# Designing a nanobody against Agaricus bisporus lectin: a design review

The target is a lectin, a sugar-binding protein, from the common button mushroom, Agaricus bisporus; the chain used here may be one domain of it. The binder is a nanobody, a single antibody domain that reaches its target mainly through three loops, CDR1 to CDR3. Both chains are numbered sequentially from their first residue.

Target sequence: MTYTISIRVYQTTPKGFFRPVERTNWKYANGGTWDEVRGEYVLTMGGSGTSGSLRFVSSDTDESFVATFGVHNYKRWCDIVTNLTNEQTALVINQEYYGVPIRDQARENQLTSYNVANAKGRRFAIEYTVTEGDNLKANLIIG

Starting nanobody: QVQLQESGGGLVQPGGSLRLSCAASGTISSLDNMGWYRQAPGKERELVASIIGGDNTDYAESVEGRFTISRDNVKNTLYLQMNSLKPEDTAMYYCRDLFTDSWGQGTQVTVSS

The predicted pose of the binder on its target:
Amino acid sequence: MTYTISIRVYQTTPKGFFRPVERTNWKYANGGTWDEVRGEYVLTMGGSGTSGSLRFVSSDTDESFVATFGVHNYKRWCDIVTNLTNEQTALVINQEYYGVPIRDQARENQLTSYNVANAKGRRFAIEYTVTEGDNLKANLIIG
Amino acid sequence: QVQLQESGGGLVQPGGSLRLSCAASGTISSLDNMGWYRQAPGKERELVASIIGGDNTDYAESVEGRFTISRDNVKNTLYLQMNSLKPEDTAMYYCRDLFTDSWGQGTQVTVSS
């Protein structure tokens, strides 16, 4: 069963402009691919049990984060990791959801929404707008 | 912290209209990133409408064209205008700040003949 997650990105303040610098996906469940369609990111997954990650950077404010979207046990999940070290790429973070306990737990939580602040107080949120079925939709909101 | 209070729910016949209000107080200073959610008995809470970045609105497919989200930053109040109401719109309705876990207590909307 193929799943898609269509992601619209909003940047809601004028200070700091975040650009996508990396995208990756986990290879389980027939893998996955990223596409860009009319300003949306579309993650296509060959089945439940995989995910994809996007890393965004704002060079002028020295801020970065990884947003991850996936399907686990036939339900969507999401997470955001902020305050990245130089070693914390989307590739590294995505793999950690499948072996590092705190990341595993985020996947297991199967959240329909998630929000977090970074060390500078900027807030980030994921909100699924279609939470069930095989054609999921989410907003990634950068404060 | 942010405090949210919904009002405006009630019993209405199919085809009727209601306007829900969400009064915000506390540390929130604008309603730029807000959503309306609903939860019917036995169902998960679902997003109905949102404002993102103050100007971008988004609607669930089931309510598009019938519901309108809006805000009044002077009154610090978020609104949901609900027209052409259907029995399947029956639910508890909640407002929420999209950047936090702040929820209102909810207001019941019941659509029945």
């Amino acid at each position: 069963m193929t799943y898609t997650i269509s992601i619209r990105v909003y940047q809601t303040t004028p200070k700091g402009f975040f650009r996508p610098v990396e995208r990756t996906n986990w290879k389980y469940a027939n893998g996955g691919t990223w596409d860009e369609v009319r300003g949306e990111y579309v993650l296509t997954m060959g089945g439940s049990g995989t995910s994809g990650s996007l890393r965004f950077v704002s060079s002028d404010t020295d801020e970065s984060f990884v947003a991850t979207f996936g399907v686990h046990n036939y339900k969507r999940w999401c997470d955001i990791v902020t305050n990245l070290t130089n070693e914390q790429t989307a590739l590294v973070i995505n793999q950690e959801y499948y072996g590092v306990p705190i990341r595993d737990q985020a996947r297991e939580n199967q959240l329909t929404s998630y929000n977090v602040a970074n060390a500078k107080g900027r807030r980030f949120a994921i909100e699924y707008t279609v939470t069930e079925g095989d054609n999921l939709k989410a907003n990634l909101i950068i404060g | 912290q942010v405090q949210l209070q919904e009002s405006g729910g009630g019993l209405v016949q199919p085809g009727g209209s209601l306007r829900l209000s969400c009064a915000a107080s506390g540390t929130i200073s604008s309603l730029d990133n807000m959503g309306w959610y609903r939860q019917a008995p036995g169902k998960e809470r679902e997003l109905v409408a949102s404002i993102i970045g103050g100007d971008n609105t988004d609607y669930a497919e089931s309510v598009e064209g019938r519901f309108t989200i809006s805000r009044d930053n002077v009154k610090n109040t978020l609104y949901l205008q609900m027209n052409s109401l259907k029995p399947e719109d029956t639910a508890m309705y909640y407002c929420r700040d999209l950047f936090t876990d702040s929820w209102g207590q909810g207001t019941q909307v019941t659509v029945s003949s």

The site is a patch of neighbouring strands with a little loop at its edges. It mixes a greasy spot (Ile141), an aromatic ring (Tyr10), polar side chains (Asn115, Thr129, Asn139) and charges of both signs (Arg123, Glu127). In the starting design, CDR2 covers Tyr10, Asn139 and Ile141: the binder's Ile52 packs there, Asn56 rests on Tyr10, and Asp58 hydrogen-bonds to Asn139. CDR3 covers the rest, with Arg96 in a salt bridge to Glu127, Phe99 spread over Arg123 to Ile141, and Asp101 hydrogen-bonded to Asn115. Framework Tyr37 also hydrogen-bonds to Glu127.

Every structure and every outcome below is computed; nothing here has been measured at the bench.

## 1. Gly53→His + Phe99→Ile + Asp101→Leu

This candidate changes one CDR2 and two CDR3 residues of the starting design, and it carries a large predicted loss. The starting design stays the parent sequence. There, Gly53 only grazes the target's Thr12, while Phe99 packs broadly and Asp101 hydrogen-bonds to Asn115. With the substitutions in place, the model finds no reliable placement, so there are no new contacts to compare. Leucine cannot replace the side-chain hydrogen bond of Asp101, which may contribute, but the three changes cannot be separated.

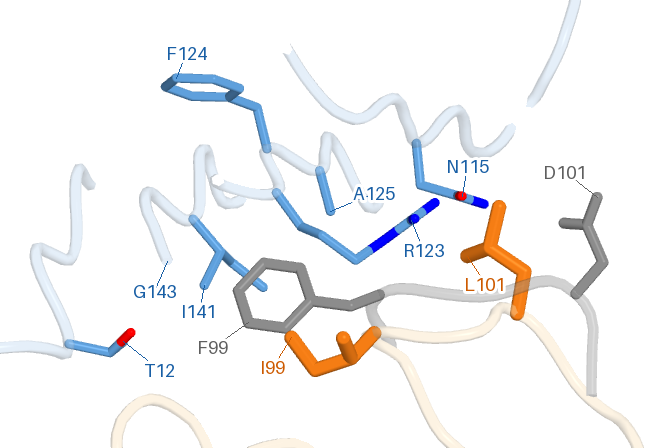
Close-up of Phe99→Ile and Asp101→Leu laid onto the earlier design's pose, with old side chains gray, new ones orange, and target residues including Asn115, Arg123 and Ile141 blue. The close-ups each come from a single predicted structure, whose polar contacts are dashed; a bond that most other predictions lack is treated as absent in the text.

## 2. Gly53→Leu + Phe99→Leu + Thr100→Leu

Three leucines enter together, one in CDR2 and two in CDR3, and the candidate comes out ahead in the prediction. It becomes the parent sequence. Leu53 now packs on the target's Tyr10 and Thr12, where glycine had no side chain to offer. Leu99 gives up contact with Ala125 but keeps the rest of Phe99's packing, and its backbone hydrogen-bonds to Asn115 as well as Arg123. Leu100 still only brushes Asn115 and Arg123. Asp101 trades its hydrogen bond to Asn115 for packing. The added greasy surface at position 53 is a likely contributor, though no single leucine is tested alone.

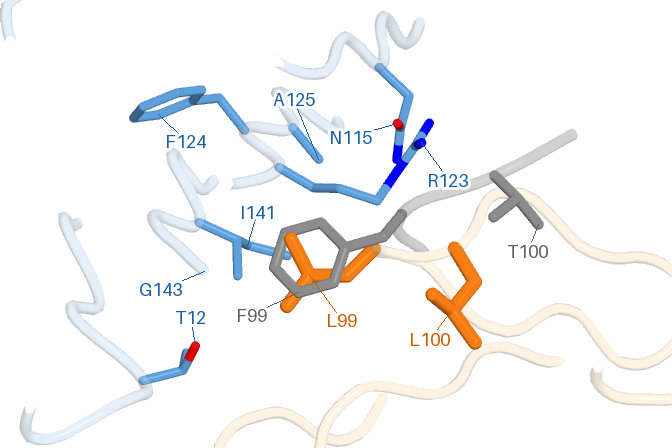
Close-up of Phe99→Leu and Thr100→Leu beside target residues including Asn115, Arg123, Phe124 and Ile141.

## 3. Arg96→Ile

Replacing this CDR3 arginine is expected to hurt badly, and the parent sequence stands. In the parent, Arg96 makes only light contact with the target's Ser113, although in the starting design it pairs with Glu127. With isoleucine, the predicted complex no longer settles into a dependable pose. Since this is the only change, the loss belongs to it. Isoleucine has no positive charge to offer Glu127, which probably matters more than the slight touch on Ser113 suggests.

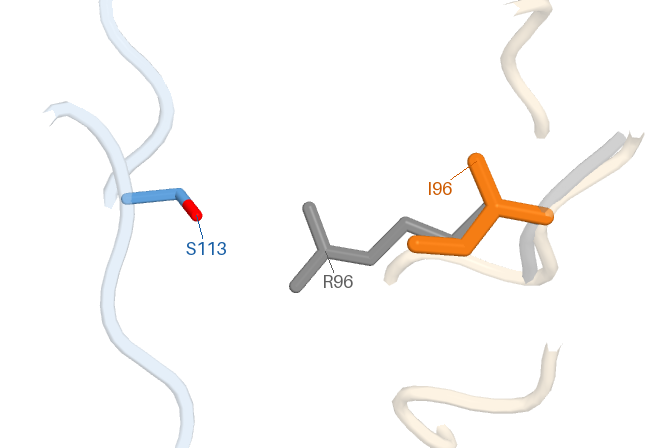
Close-up of Arg96→Ile laid onto the earlier design's pose, beside the target's Ser113.

## 4. Ser50→Lys

This single CDR2 substitution also brings a large predicted loss, so the parent sequence is kept. Ser50 is a small residue that lightly touches the target's Thr129 and Asn139. Lysine in its place leaves the model without a trustworthy arrangement of the two chains. The likeliest reason is bulk: a long side chain now has to fit where a very short one sat.

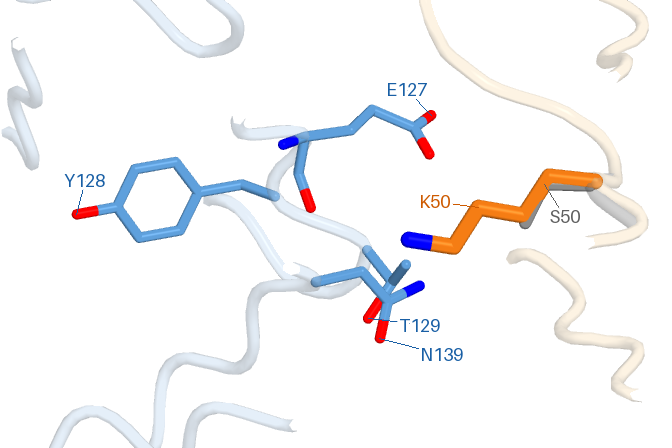
Close-up of Ser50→Lys laid onto the earlier design's pose, beside the target's Glu127, Tyr128, Thr129 and Asn139.

## 5. Leu53→Thr + Arg96→Leu + Leu100→Gln

One CDR2 and two CDR3 changes together fall far behind in the prediction, and the parent sequence remains. Before the change, Leu53 packs on the target's Tyr10 and Thr12, Arg96 lies lightly against Ser113, and Leu100 skims Asn115 and Arg123. Afterwards no pose can be relied on. Arg96→Leu removes the same positive charge as the isoleucine tested alone at that position, so it may well account for much of the damage; what the other two add is unknown.

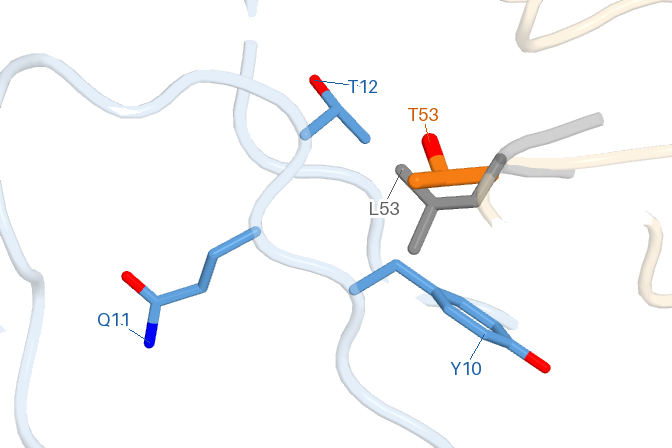
Close-up of Leu53→Thr laid onto the earlier design's pose, beside the target's Tyr10, Gln11 and Thr12.

## 6. Leu53→Arg + Asp58→His + Asp101→Asn

The prediction puts this candidate far behind the parent sequence, which is retained. Yet its contacts look almost intact. Arg53 still packs on the target's Tyr10 and Thr12, His58 keeps both the packing on Thr129 and the hydrogen bond to Asn139, and Asn101 still packs on Asn115. The one listed loss is indirect: the binder's Ile52 no longer packs on Asn139. That seems too little to explain so large a drop, and the contacts do not show which substitution is responsible.

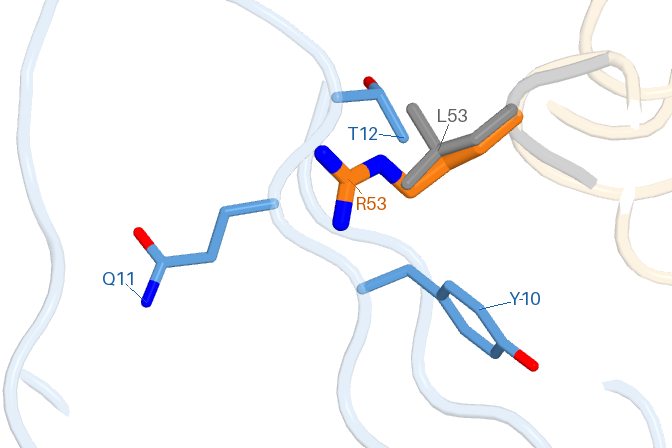
Close-up of Leu53→Arg beside the target's Tyr10, Gln11 and Thr12.

## 7. Asn33→His + Asn56→Leu + Leu100→Gln

A large loss is predicted for this set, which spans all three CDRs, and the parent sequence is unchanged. His33 in CDR1 actually touches more than Asn33 did, packing on the target's Thr12 and Ile141. Leu56 keeps its place on Tyr10, and Gln100 grazes Asn115 and Arg123 just as leucine did. The harm appears elsewhere: Ile52 loses its packing on Asn139, and Asp58 loses its hydrogen bond to that same residue. Losing that polar contact plausibly costs more than the histidine gains, but which substitution causes it is unclear.

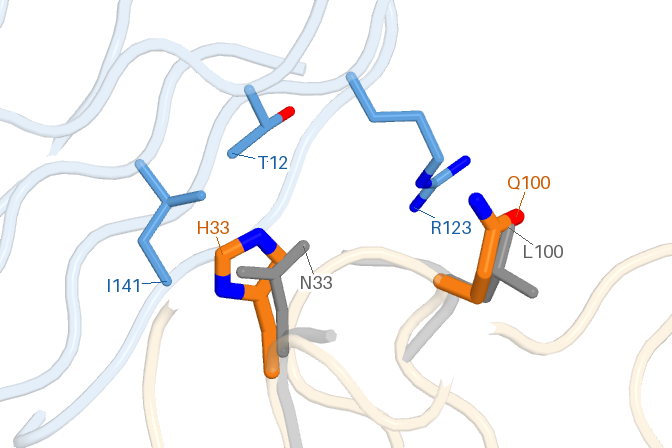
Close-up of Asn33→His and Leu100→Gln beside the target's Thr12, Arg123 and Ile141.

## 8. Asn33→Asp + Ile52→Gln + Leu100→Phe

Again one change falls in each CDR, and again the candidate is expected to do far worse than the parent sequence, which carries on. In the parent, Asn33 lightly touches the target's Thr12 and Ile141, Ile52 packs on Tyr10, Asn139 and Ile141, and Leu100 brushes Asn115 and Arg123. The changed binder has no convincing pose. Polar glutamine is a poor match for the greasy contact Ile52 makes with Ile141, which may be part of the trouble, but the set does not isolate it.

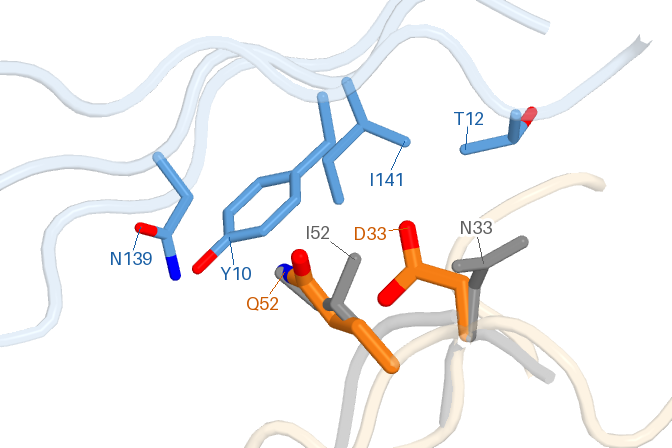
Close-up of Ile52→Gln and Asn33→Asp laid onto the earlier design's pose, beside the target's Tyr10, Thr12, Asn139 and Ile141.

## 9. Asn33→Asp

On its own, this CDR1 substitution produces a large predicted loss, and the parent sequence holds. Asn33 has only slight contact with the target's Thr12 and Ile141, yet aspartate there is enough to leave the complex without a credible pose. The two side chains are nearly the same size, so the added negative charge is the natural suspect, placed as it is beside greasy Ile141.

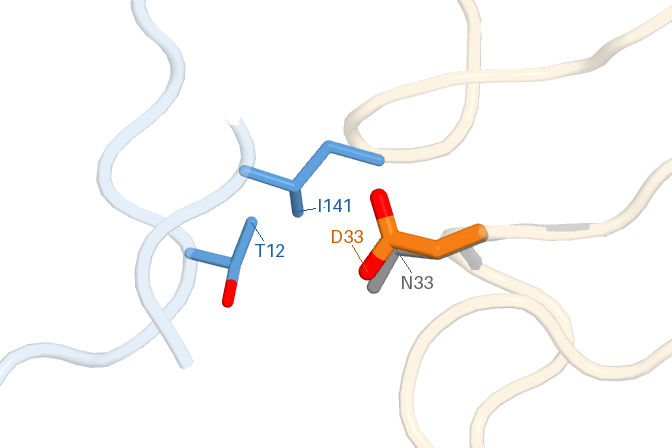
Close-up of Asn33→Asp laid onto the earlier design's pose, beside the target's Thr12 and Ile141.

## 10. Leu98→Ile

This CDR3 swap leaves the prediction essentially level, and the parent sequence is not replaced. The backbone of residue 98 keeps its hydrogen bond to the target's Asn115. The isoleucine side chain no longer registers as packing on Ile141, and Ile52 loses its contact with Asn139. Those small losses have no visible effect on the ranking, perhaps because leucine and isoleucine are equally greasy and alike in size.

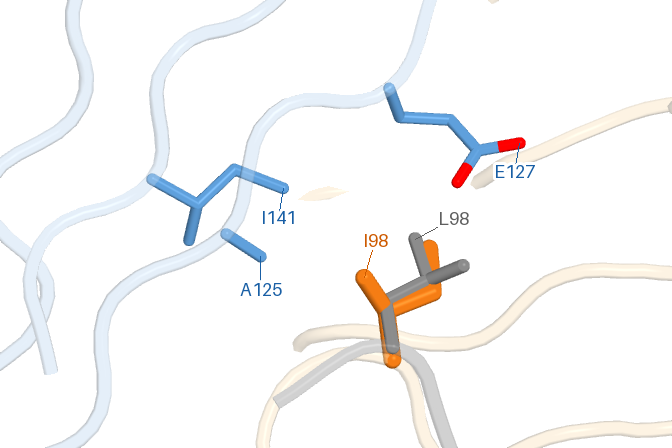
Close-up of Leu98→Ile beside the target's Ala125, Glu127 and Ile141.

## 11. Asn56→Leu + Asp58→Phe + Asp101→Glu

Two CDR2 changes and one in CDR3 leave this candidate far behind in the prediction, so the parent sequence stays. There are real gains: Glu101 forms a salt bridge with the target's Arg123, Ser50 hydrogen-bonds to Glu127, Leu98 packs on Glu127, and the backbone of Leu100 hydrogen-bonds to Asn115. Leu56 still packs on Tyr10. Against this, Phe58 packs on Tyr10 and Thr129 but loses the hydrogen bond Asp58 made to Asn139, Leu53 leaves Tyr10, and the backbone of Leu99 lets go of Asn115. Phenylalanine's side chain cannot hydrogen-bond to Asn139, a probable part of the cost, though the three changes remain entangled.

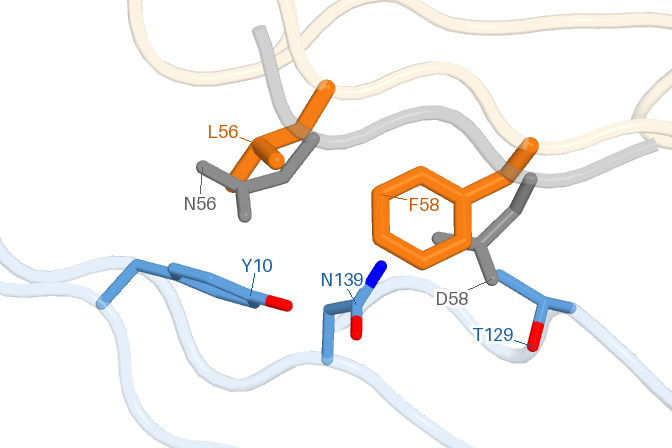
Close-up of Asp58→Phe and Asn56→Leu beside the target's Tyr10, Thr129 and Asn139.

## 12. Ile52→Val

Trimming this CDR2 residue makes no real difference to the prediction, and the parent sequence continues. Val52 still packs on the target's Tyr10 and Ile141 and gives up only the contact with Asn139. Valine is slightly smaller but just as greasy in character, which would explain why the core of the contact survives.

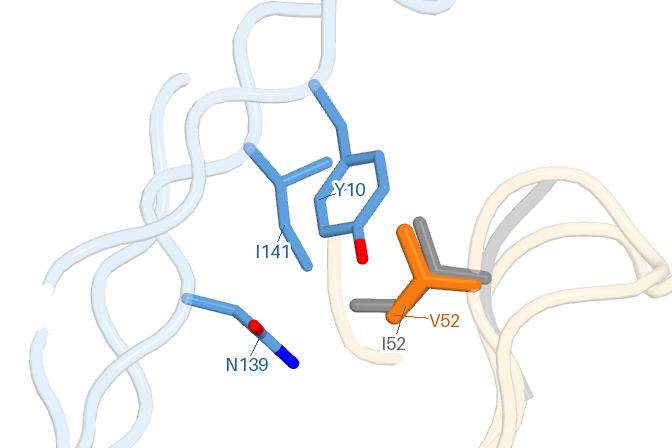
Close-up of Ile52→Val beside the target's Tyr10, Asn139 and Ile141.

## 13. Asn33→Thr

This lone CDR1 substitution is expected to help, and the candidate becomes the new parent sequence. Where Asn33 merely touched the target's Thr12 and Ile141, Thr33 packs properly on Ile141. In CDR3, Leu98 also gains packing on Glu127. Threonine is small, uncharged and less polar than asparagine, so it probably suits the greasy surface of Ile141 better.

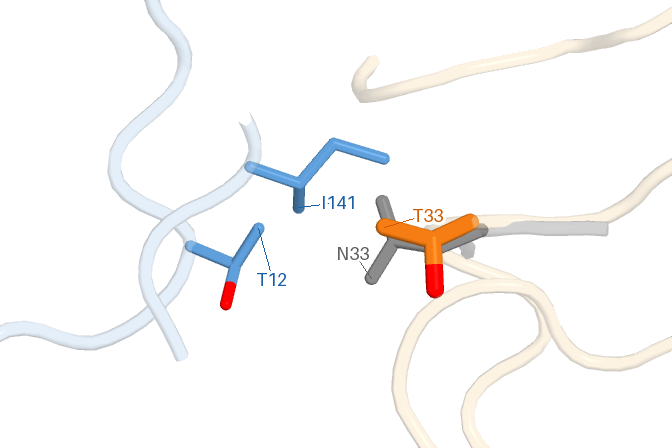
Close-up of Asn33→Thr beside the target's Thr12 and Ile141.

## 14. Ile52→Leu + Leu53→His + Asp58→Tyr

Three CDR2 positions change at once, with a large predicted loss, and the parent sequence is kept. In this parent, Ile52 packs on the target's Tyr10, Asn139 and Ile141, Leu53 on Tyr10 and Thr12, and Asp58 does triple duty: a salt bridge with Arg8, a hydrogen bond to Asn139 and packing on Thr129. None of this can be traced in the variant, whose pose is too uncertain to read. Tyrosine lacks the negative charge that pairs with Arg8, a likely handicap, but the other two changes may matter as well.

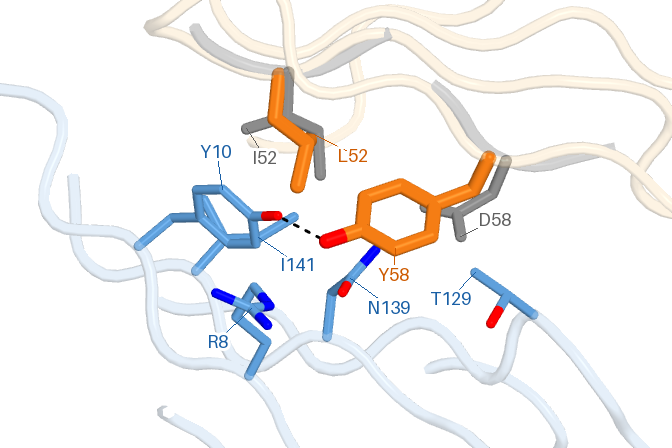
Close-up of Asp58→Tyr and Ile52→Leu laid onto the earlier design's pose, beside the target's Arg8, Tyr10, Thr129, Asn139 and Ile141.

## 15. Ser50→Tyr + Leu53→Glu + Asp101→Glu

Despite several new contacts, this candidate comes out far behind, and the parent sequence remains in place. Tyr50 packs on the target's Thr129 and Asn139 and hydrogen-bonds to Asn139. The side chain of Glu53 hydrogen-bonds to the backbone of Thr12 but no longer packs on Tyr10. Glu101 only skims Asn115 and Arg123, while Leu100 gains packing on Arg123. Meanwhile Asp58 loses both Thr129 and its hydrogen bond to Asn139, and Leu98 loses Glu127. The large Tyr50 may be displacing Asp58 from their shared neighbours, though the combination leaves this open.

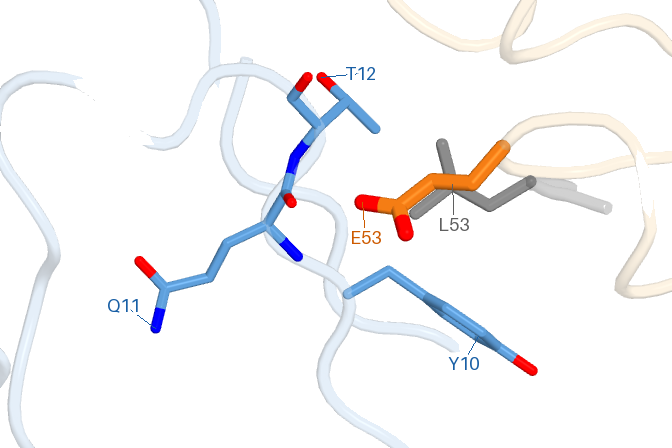
Close-up of Leu53→Glu beside the target's Tyr10, Gln11 and Thr12.

## 16. Thr33→Tyr + Leu53→Asn + Asp58→Ser

The prediction shows a large loss for this CDR1 and CDR2 set, and the parent sequence survives it. Tyr33 reaches further than threonine, packing on the target's Tyr10, Thr12 and Ile141. Asn53 keeps Tyr10 but drops Thr12. Ser58 holds nothing steadily, so the salt bridge to Arg8 and the hydrogen bond to Asn139 both vanish. Ile52 also leaves Asn139 and Ile141, and Asn56 leaves Tyr10. Serine is shorter than aspartate and uncharged, which fits the losses at position 58; the wider disruption cannot be assigned to one change.

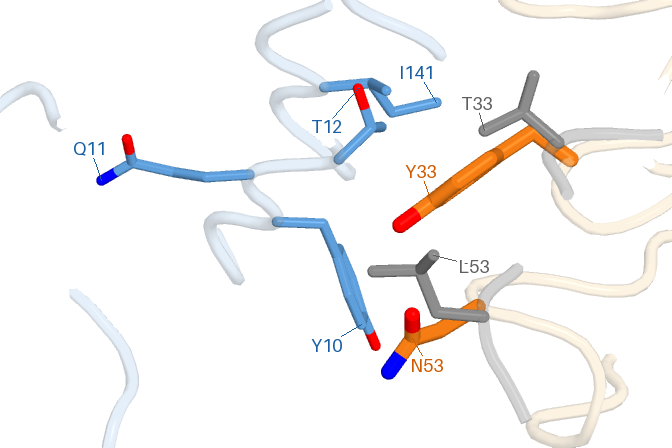
Close-up of Thr33→Tyr and Leu53→Asn beside the target's Tyr10, Gln11, Thr12 and Ile141.

## 17. Ser29→Ala + Leu98→Ile + Asp101→Asn

With one CDR1 and two CDR3 changes, this candidate has a predicted gain and becomes the parent sequence. Residue 29 has no steady contact with the target before or after. Ile98 keeps its backbone hydrogen bond to Asn115 and its packing on Ile141, but gives up Glu127. Asn101 packs on Asn115 as aspartate did. The clearest addition is at Arg96, which now hydrogen-bonds to the target's Asn115. That new bond may underlie the gain, but its cause is not isolated; Leu98→Ile alone was neutral in an earlier parent.

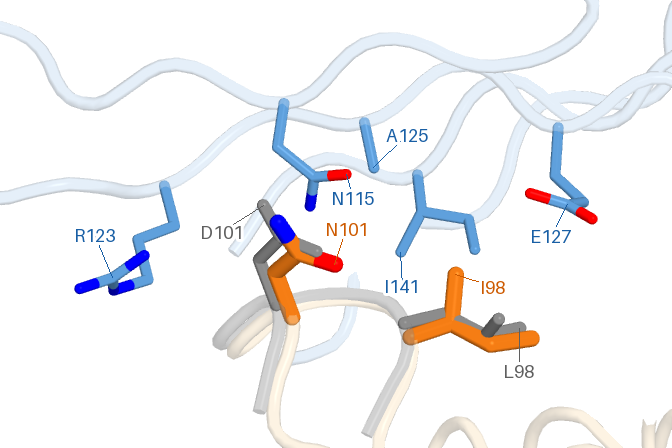
Close-up of Leu98→Ile and Asp101→Asn beside the target's Asn115, Arg123, Ala125, Glu127 and Ile141.

## The best design and what this target wants

The last candidate is the overall best, and it is predicted to be far better than the starting design.

Final nanobody: QVQLQESGGGLVQPGGSLRLSCAASGTIASLDTMGWYRQAPGKERELVASIILGDNTDYAESVEGRFTISRDNVKNTLYLQMNSLKPEDTAMYYCRDILLNSWGQGTQVTVSS

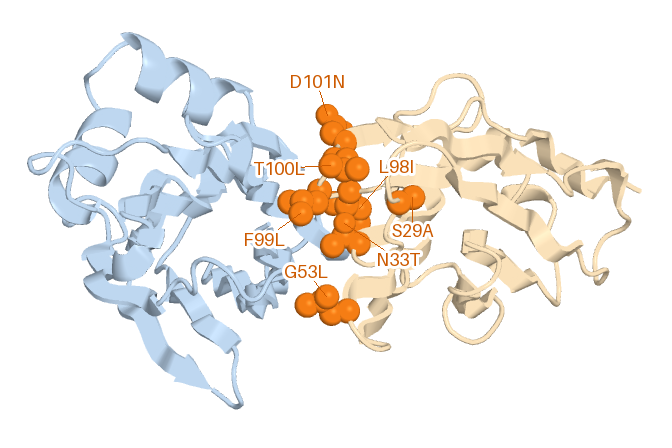
The whole final complex, with the target pale blue, the binder pale orange, and the side chains that differ from the starting design shown as orange spheres.

In CDR2, the predictions favor a greasy, branched residue at 52, where isoleucine and valine perform alike against Tyr10 and Ile141. They favor leucine at 53, over Tyr10 and Thr12; the polar and charged replacements there all appear in losing sets, never alone. Aspartate at 58 looks valuable for reaching Arg8, Thr129 and Asn139, and all four replacements sit in losing combinations. Position 50 is best kept small: lysine fails alone, and tyrosine fails in company. Asn56 serves well on Tyr10, and leucine there shows no benefit.

In CDR1, position 33 calls for a small, uncharged side chain against Ile141. Threonine helps and aspartate hurts, each on its own, while the larger histidine and tyrosine appear only in losing sets.

In CDR3, Arg96 is worth protecting, since it pairs with Glu127 and bonds to Asn115 in the final model. Leucine or isoleucine suits 98, and leucine suits 99, where backbone hydrogen bonds to Asn115 accompany the greasy packing. Asparagine is acceptable at 101, whereas glutamate fails in both sets that include it. Leu100 makes little contact, and its value is unsettled. Framework Tyr37 and Leu47, which meet Glu127 and Thr129, are never varied, so leaving them alone is the cautious choice.

Above all, the predictions warn against judging a substitution by its own new contacts: several candidates gain some and still fall far behind, often as Asp58 loses its hold on Asn139.